# Designing a minibinder against Rpo5

The target is DNA-directed RNA polymerase subunit Rpo5.

Target sequence: MKREILKHQLVPEHVILNESEAKRVLKELDAHPEQLPKIKTTDPVAKAIGAKRGDIVKIIRKSPTAEEFVTYRLVQD

Starting binder sequence: SYMMPDELFEFVLKTFAFIEKVIKERLSSKETLREIERIIPILEKELKAVESPNIRDFIHILLRELRKLAKEISQ

Predicted starting complex, target first:
Amino acid sequence: MKREILKHQLVPEHVILNESEAKRVLKELDAHPEQLPKIKTTDPVAKAIGAKRGDIVKIIRKSPTAEEFVTYRLVQD
Amino acid sequence: SYMMPDELFEFVLKTFAFIEKVIKERLSSKETLREIERIIPILEKELKAVESPNIRDFIHILLRELRKLAKEISQ
Repeated sequence: MKREILKHQLVPEHVILNESEAKRVLKELDAHPEQLPKIKTTDPVAKAIGAKRGDIVKIIRKSPTAEEFVTYRLVQD
Repeated sequence: SYMMPDELFEFVLKTFAFIEKVIKERLSSKETLREIERIIPILEKELKAVESPNIRDFIHILLRELRKLAKEISQ
């Protein structure tokens, strides 16, 4: 149920980026990890997806008009 | 007066499952409407204190969908 619900169409998708993906995203954003909005390791969503300190999480949201919005958050203590 | 973060997350997940059931089974009973109307104020209250940006996003989604369902069932 928990993981299945996180994949439900209504729920924003949360994806942990691997090292190469994270480097690519940071370069595209012209950003250091410390400039990203944060999510704590104690956040229940971070725990549910297994995110750890230093991970970059890609969050994919759909608007009411079906546009996708992508944001990134740095997992930290 | 507010749920603990893990408790709120569980409530949010149960609410998604409830919405999924209402939609898939096309539930439109008075009992379904009462449950929707019970959940909405709980989420509105929790929204005032929630610190997790992800759970805040979930609550906004849940409120939008619950209000939509309540309107449809009430018609």

All structures and outcomes here are computed: each verdict comes from scoring a predicted interface, not from an experiment.

## 1. D57T

Asp57, in the binder's third helix, has no steady contact with the target. Replacing it with threonine gives a variant that is inferior by the score and has no reliable predicted placement. The contacts do not explain this, though a β-branched residue may suit the helix poorly. The starting design remains the parent sequence.

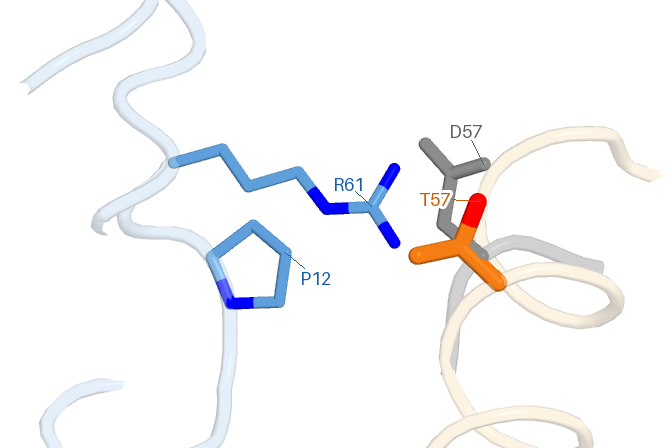
D57T near target Pro12 and Arg61, with the old side chain in gray, the new one in orange and target residues in blue. Here and below, any dashes link polar atoms that lie close in one sampled model; only those that persist from model to model count as bonds in the text.

## 2. F9V

Phe9, in the binder's first helix, rests against target Pro44, Val45 and Ala48. With valine there, the modelled interface deteriorates sharply, and the binder cannot be placed with confidence. Valine is probably too short to cover this nonpolar patch, and Phe9 stays.

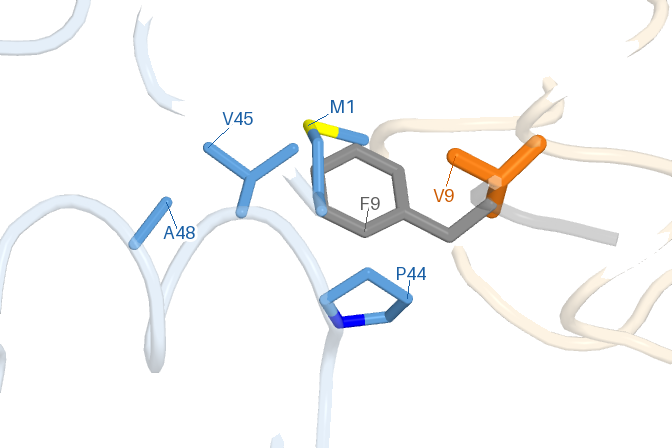
F9V beside target Pro44, Val45 and Ala48.

## 3. N54Y

Binder Asn54, early in helix 3, hydrogen-bonds to target His14 and touches Val45. The mutation to tyrosine is expected to hurt and is not kept. No dependable binding geometry emerges, perhaps because the large ring cannot fit where the compact amide sits.

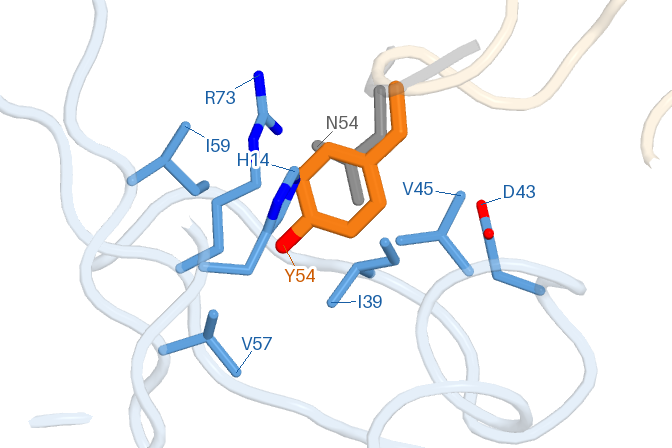
N54Y among target His14, Ile39, Asp43 and Val45.

## 4. I23K/F58M

Binder Ile23, in helix 1, has no consistent partner, whereas Phe58, in helix 3, lies against target Leu6, Val11, Pro12, His14 and Val45. The double variant is superior by the score and becomes the parent sequence. Lys23 only grazes target Leu10, and Met58 lightly brushes Val11, Pro12, His14 and Val45. Flexible methionine may let the helix settle more easily than a rigid ring does, but neither mutation can be credited separately.

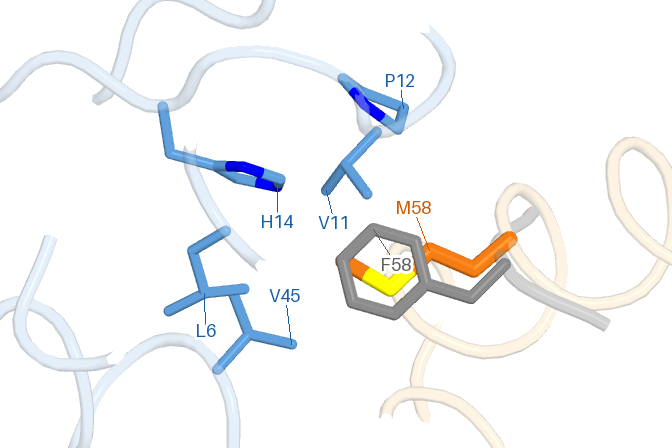
F58M facing target Leu6, Val11, Pro12, His14 and Val45.

## 5. L13E

Leu13, in binder helix 1, meets target Ile5. Glutamate in its place is inferior by the score, leaving the binder's position uncertain. A carboxylate is costly to strip of water and probably makes a poor neighbor for isoleucine. The parent sequence keeps leucine.

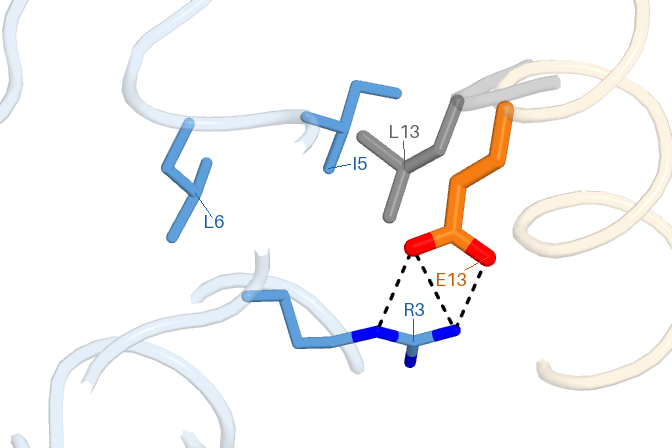
L13E near target Arg3, Ile5 and Leu6.

## 6. F16V

One turn further along, binder Phe16 covers target Ile5, Leu10 and Val11. Substituting valine is expected to hurt, so phenylalanine remains. The prediction yields no trustworthy arrangement of the two chains. Valine is hydrophobic too, but likely lacks the reach to span this patch.

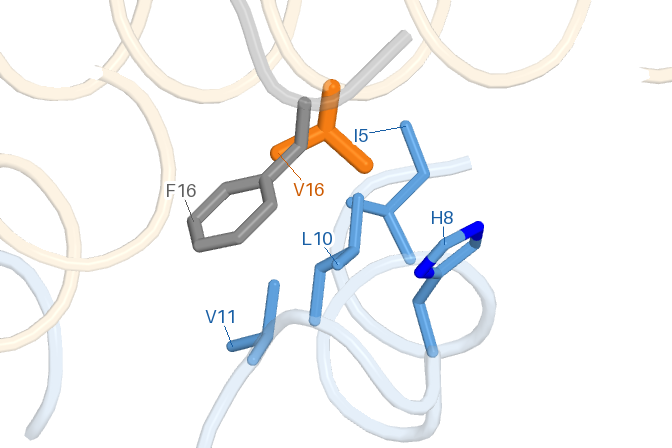
F16V opposite target Ile5, His8, Leu10 and Val11.

## 7. E10S/I61V

Binder Glu10, in helix 1, makes no lasting target contact, while Ile61, in helix 3, touches target Pro12. The modelled interface deteriorates when both are shortened, and the pair is dropped. With no reliable complex to inspect, the cause is unclear: valine may reach Pro12 less well, or serine may weaken helix 1.

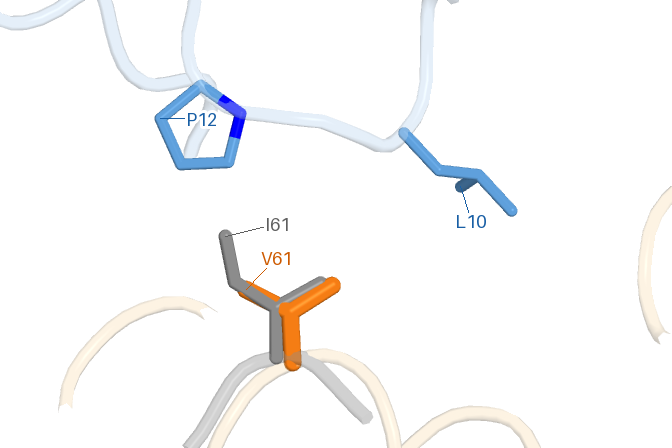
I61V next to target Leu10 and Pro12.

## 8. E20D/N54T/R64P

In the parent sequence, Glu20 of helix 1 leans on target His8. In helix 3, Asn54 touches target Val45 and Arg64 has no steady partner. Together, the three mutations are expected to help, and all are carried forward.

Asp20 keeps the His8 contact and adds a hydrogen bond to it. Thr54 nestles against target His14, Ile39 and Val45 and hydrogen-bonds to Asp43. Pro64 does not engage the target. The new polar contacts plausibly account for the gain, although no mutation is isolated. Proline usually strains a helix and may merely be tolerated here.

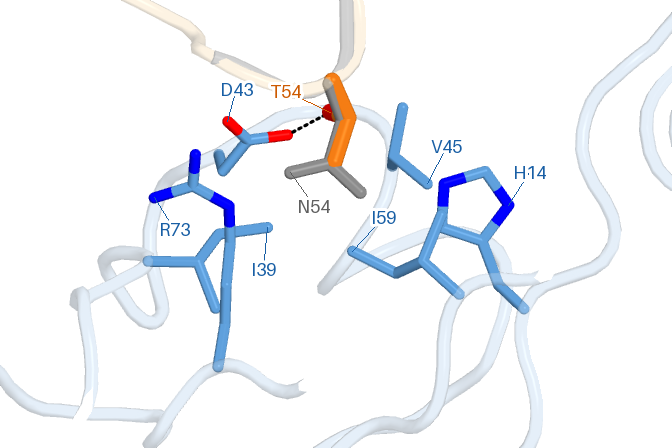
N54T surrounded by target His14, Ile39, Asp43 and Val45.

## 9. M58S

Binder Met58 makes only glancing contact with target Leu6, Val11, Pro12, His14 and Val45. The serine variant is inferior by the score, so methionine stays. Ser58 has no steady partner, binder Thr54 loses target Ile39 and swaps its hydrogen bond from Asp43 to His14, and contacts along helix 1 also change. Even a lightly touching side chain may fill space that keeps its neighbors seated.

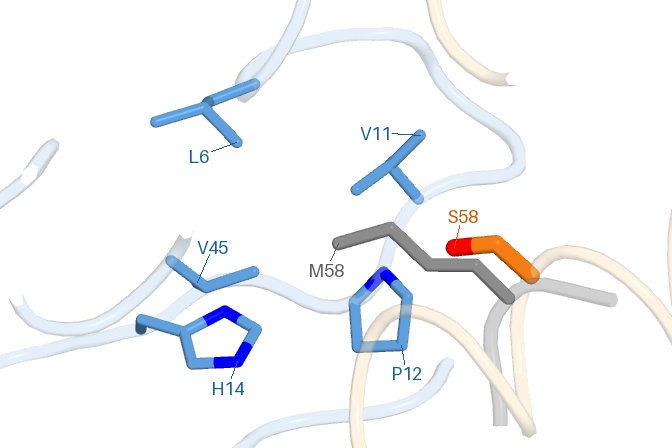
M58S with target Leu6, Val11, Pro12, His14 and Val45.

## 10. P53L

Pro53 begins binder helix 3 and sits against target Arg73. Changing it to leucine is expected to hurt considerably, and the parent sequence stands. Leu53 still touches Arg73 and adds a backbone hydrogen bond to it, while binder Asp57 gains a salt bridge to the same arginine. These additions do not explain the loss. Proline's rigid backbone may help define the start of the helix.

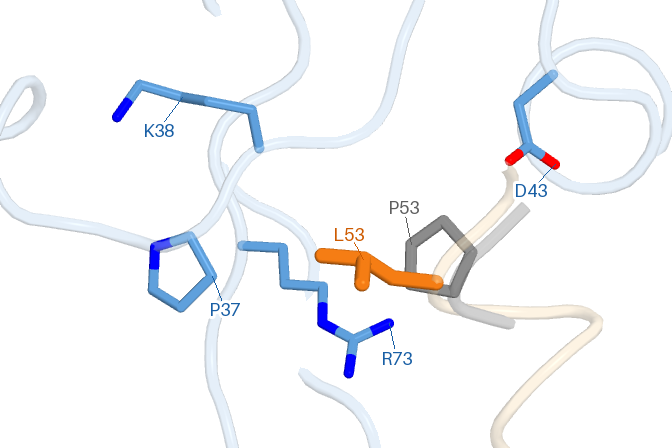
P53L near target Lys38, Asp43 and Arg73.

## 11. E7K/E10K/P53D

In binder helix 1, Glu7 has no stable contact and Glu10 just reaches target Lys2; in helix 3, Pro53 meets target Arg73. This variant is far inferior by the score and is set aside. Neither new lysine engages the target. Asp53 forms a salt bridge with Arg73, but binder Pro5 loses target Pro44. Removing Pro53 may again be costly, though the two charge reversals could contribute.

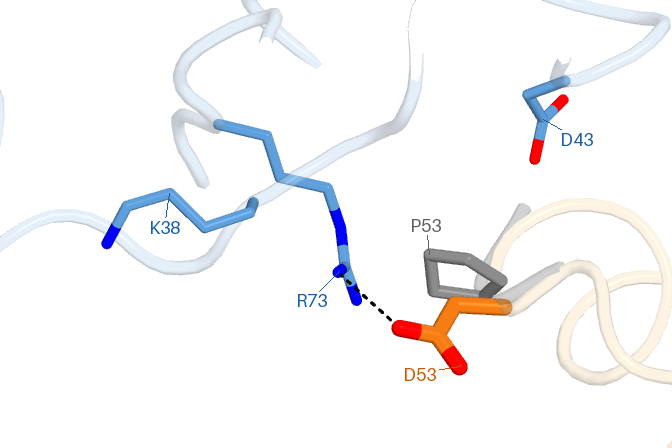
P53D beside target Lys38, Asp43 and Arg73.

## 12. T54S

Binder Thr54 contacts target His14, Ile39 and Val45 and hydrogen-bonds to Asp43. With serine, one methyl group smaller, the modelled interface improves greatly, giving a new parent sequence.

Ser54 hydrogen-bonds to His14 and fits against His14 and Val45, while binder Pro53 now reaches target Ile39. A smaller side chain probably relieves crowding and lets the hydroxyl orient well. The His14 bond alone is unlikely to be the explanation, since the original asparagine also makes one.

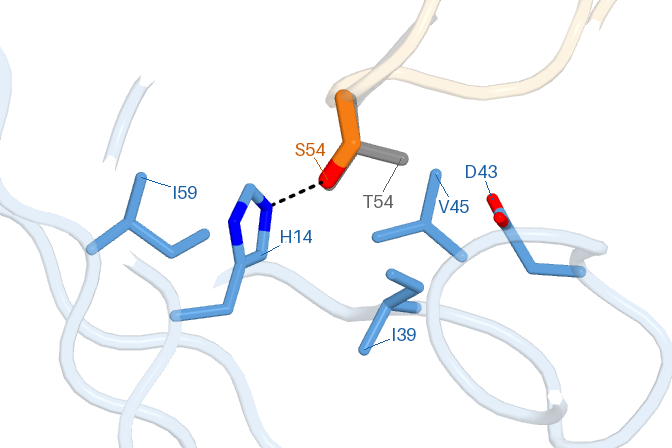
T54S among target His14, Ile39, Asp43 and Val45.

## 13. F9W/F16E

Binder Phe9 now contacts target Leu6, Pro44, Val45 and Ala48, and Phe16 covers Ile5, Leu10 and Val11. Mutating both is expected to hurt badly, and neither change is kept. No convincing placement results. Tryptophan may be too bulky, and glutamate brings charge to a nonpolar patch, but their effects cannot be separated.

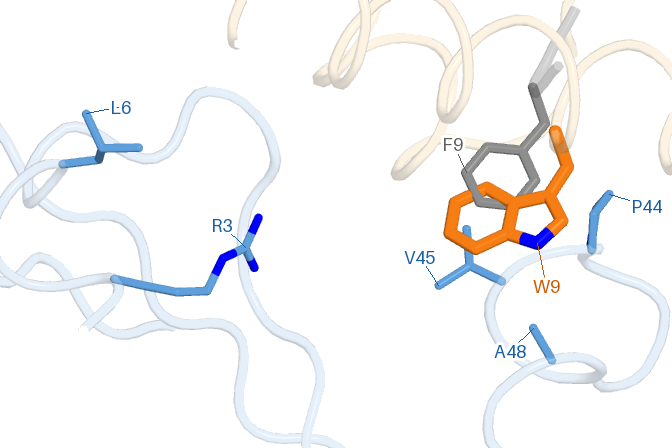
F9W near target Leu6, Pro44, Val45 and Ala48.

## 14. F9Y/I55Y

Binder Phe9 and Ile55, the latter in helix 3, both touch target Pro44. With tyrosine at each position, the modelled interface deteriorates markedly, so the parent sequence is unchanged.

The binder shifts. Tyr55 still meets Pro44, but Tyr9 moves onto target Lys2 and Ile5, hydrogen-bonding to the Lys2 backbone. Helix 1 gains other contacts near the target's N-terminus, while binder Pro5, Asp6 and Ser54 lose their packing with Pro44, salt bridge to Lys47 and hydrogen bond to His14, respectively. The added bulk and polarity may not fit the original arrangement.

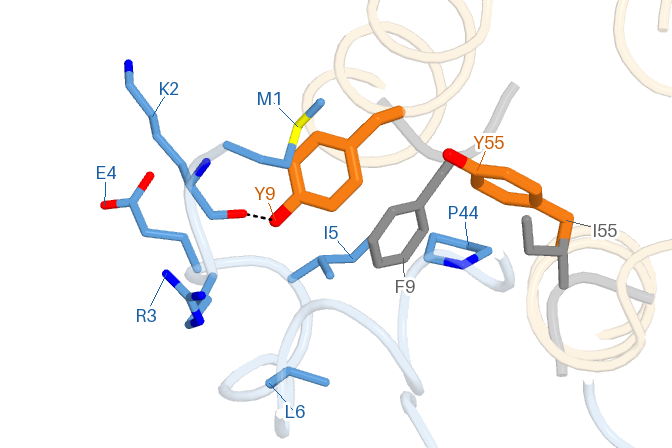
F9Y/I55Y with target Lys2, Ile5, Leu6 and Pro44.

## 15. F16L

Leucine replaces the binder ring that spans target Ile5, Leu10 and Val11. The result is inferior by the score, and Phe16 is retained. Leu16 touches Ile5, His8 and Leu10 but misses Val11, which binder Met58 picks up; binder Ile61 trades target Arg61 for Leu10. As with valine, a smaller aliphatic group seems to cover this patch less well.

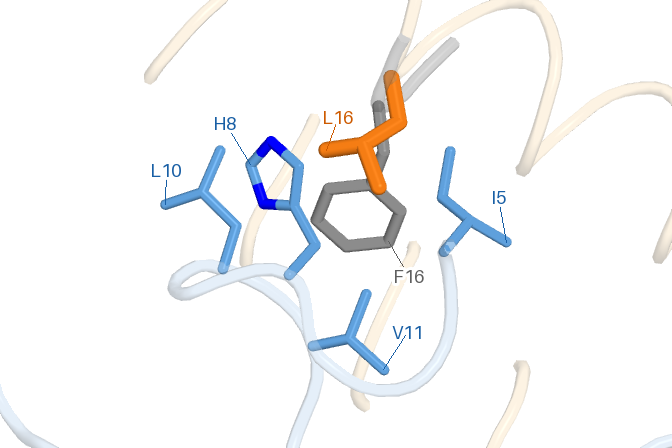
F16L facing target Ile5, His8, Leu10 and Val11.

## 16. D6F/F9D

In binder helix 1, Asp6 forms a salt bridge with target Lys47, and Phe9 occupies the nonpolar patch around Val45. Swapping the two residues is expected to hurt substantially and is not adopted. Phe6 finds no steady partner, Asp9 keeps only Pro44, and binder Pro5 loses its contact there. The swap likely mismatches both sites, taking charge away from a lysine and putting it against a hydrophobic surface.

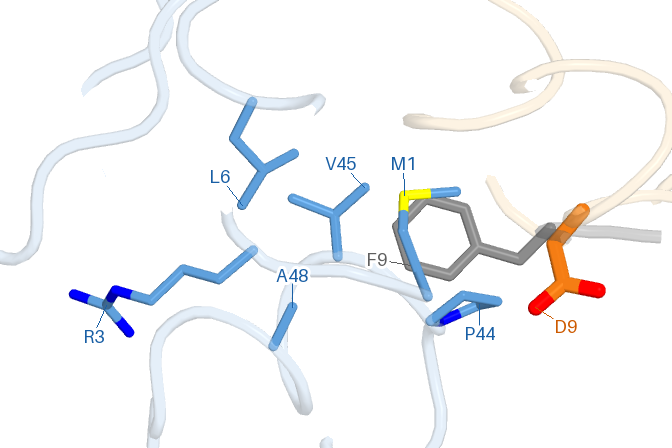
F9D beside target Leu6, Pro44, Val45 and Ala48.

## 17. D6E/F16I/P53Q

Binder Asp6 pairs with target Lys47, Phe16 covers Ile5, Leu10 and Val11, and Pro53 touches Ile39 and Arg73. The triple variant is far inferior by the score and is discarded. Glu6 preserves the salt bridge, but Ile16 reaches only Ile5 and His8, and Gln53 only Arg73. The earlier single mutations point to positions 16 and 53 as the likelier causes.

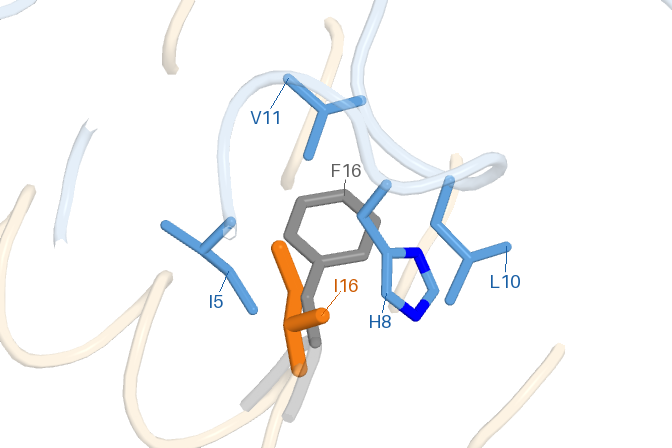
F16I opposite target Ile5, His8, Leu10 and Val11.

## The final design and what the predictions favor

The best design is variant 12, which carries E20D/I23K/N54S/F58M/R64P relative to the start. It is far superior to the starting design by the score, and its interface is predicted with confidence.

Final binder sequence: SYMMPDELFEFVLKTFAFIDKVKKERLSSKETLREIERIIPILEKELKAVESPSIRDMIHILLPELRKLAKEISQ

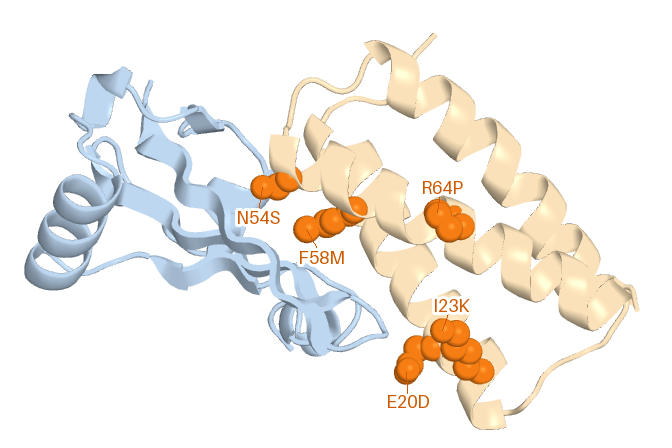
The final complex, with the target pale blue, the binder pale orange and side chains that differ from the start as orange spheres.

On binder helix 1, the predictions favor a hydrophobic stripe: Phe9 against target Leu6, Pro44, Val45 and Ala48, Leu13 against Ile5 and Leu6, and Phe16 against Ile5, Leu10 and Val11. Acidic side chains border it, with Asp6 pairing with target Lys47, Glu10 with Arg3 and Asp20 with His8, although none is tested alone.

On helix 3, they favor proline at 53 against target Ile39 and Arg73, a small hydroxyl side chain at 54 beside His14, and methionine over serine at 58. Further support comes from binder Pro5 and Ile55 on target Pro44, Ile61 on Pro12 and Arg61, Glu65 on Leu10, and a hydrogen bond from loop residue Ser52 to Asp43.

The predictions disfavor shrinking Phe9 or Phe16, putting charge into the hydrophobic stripe, placing a large ring at 54, and replacing Pro53, even when the replacement adds a hydrogen bond or salt bridge. Larger aromatics at position 9 also fare poorly, though they appear only alongside other mutations.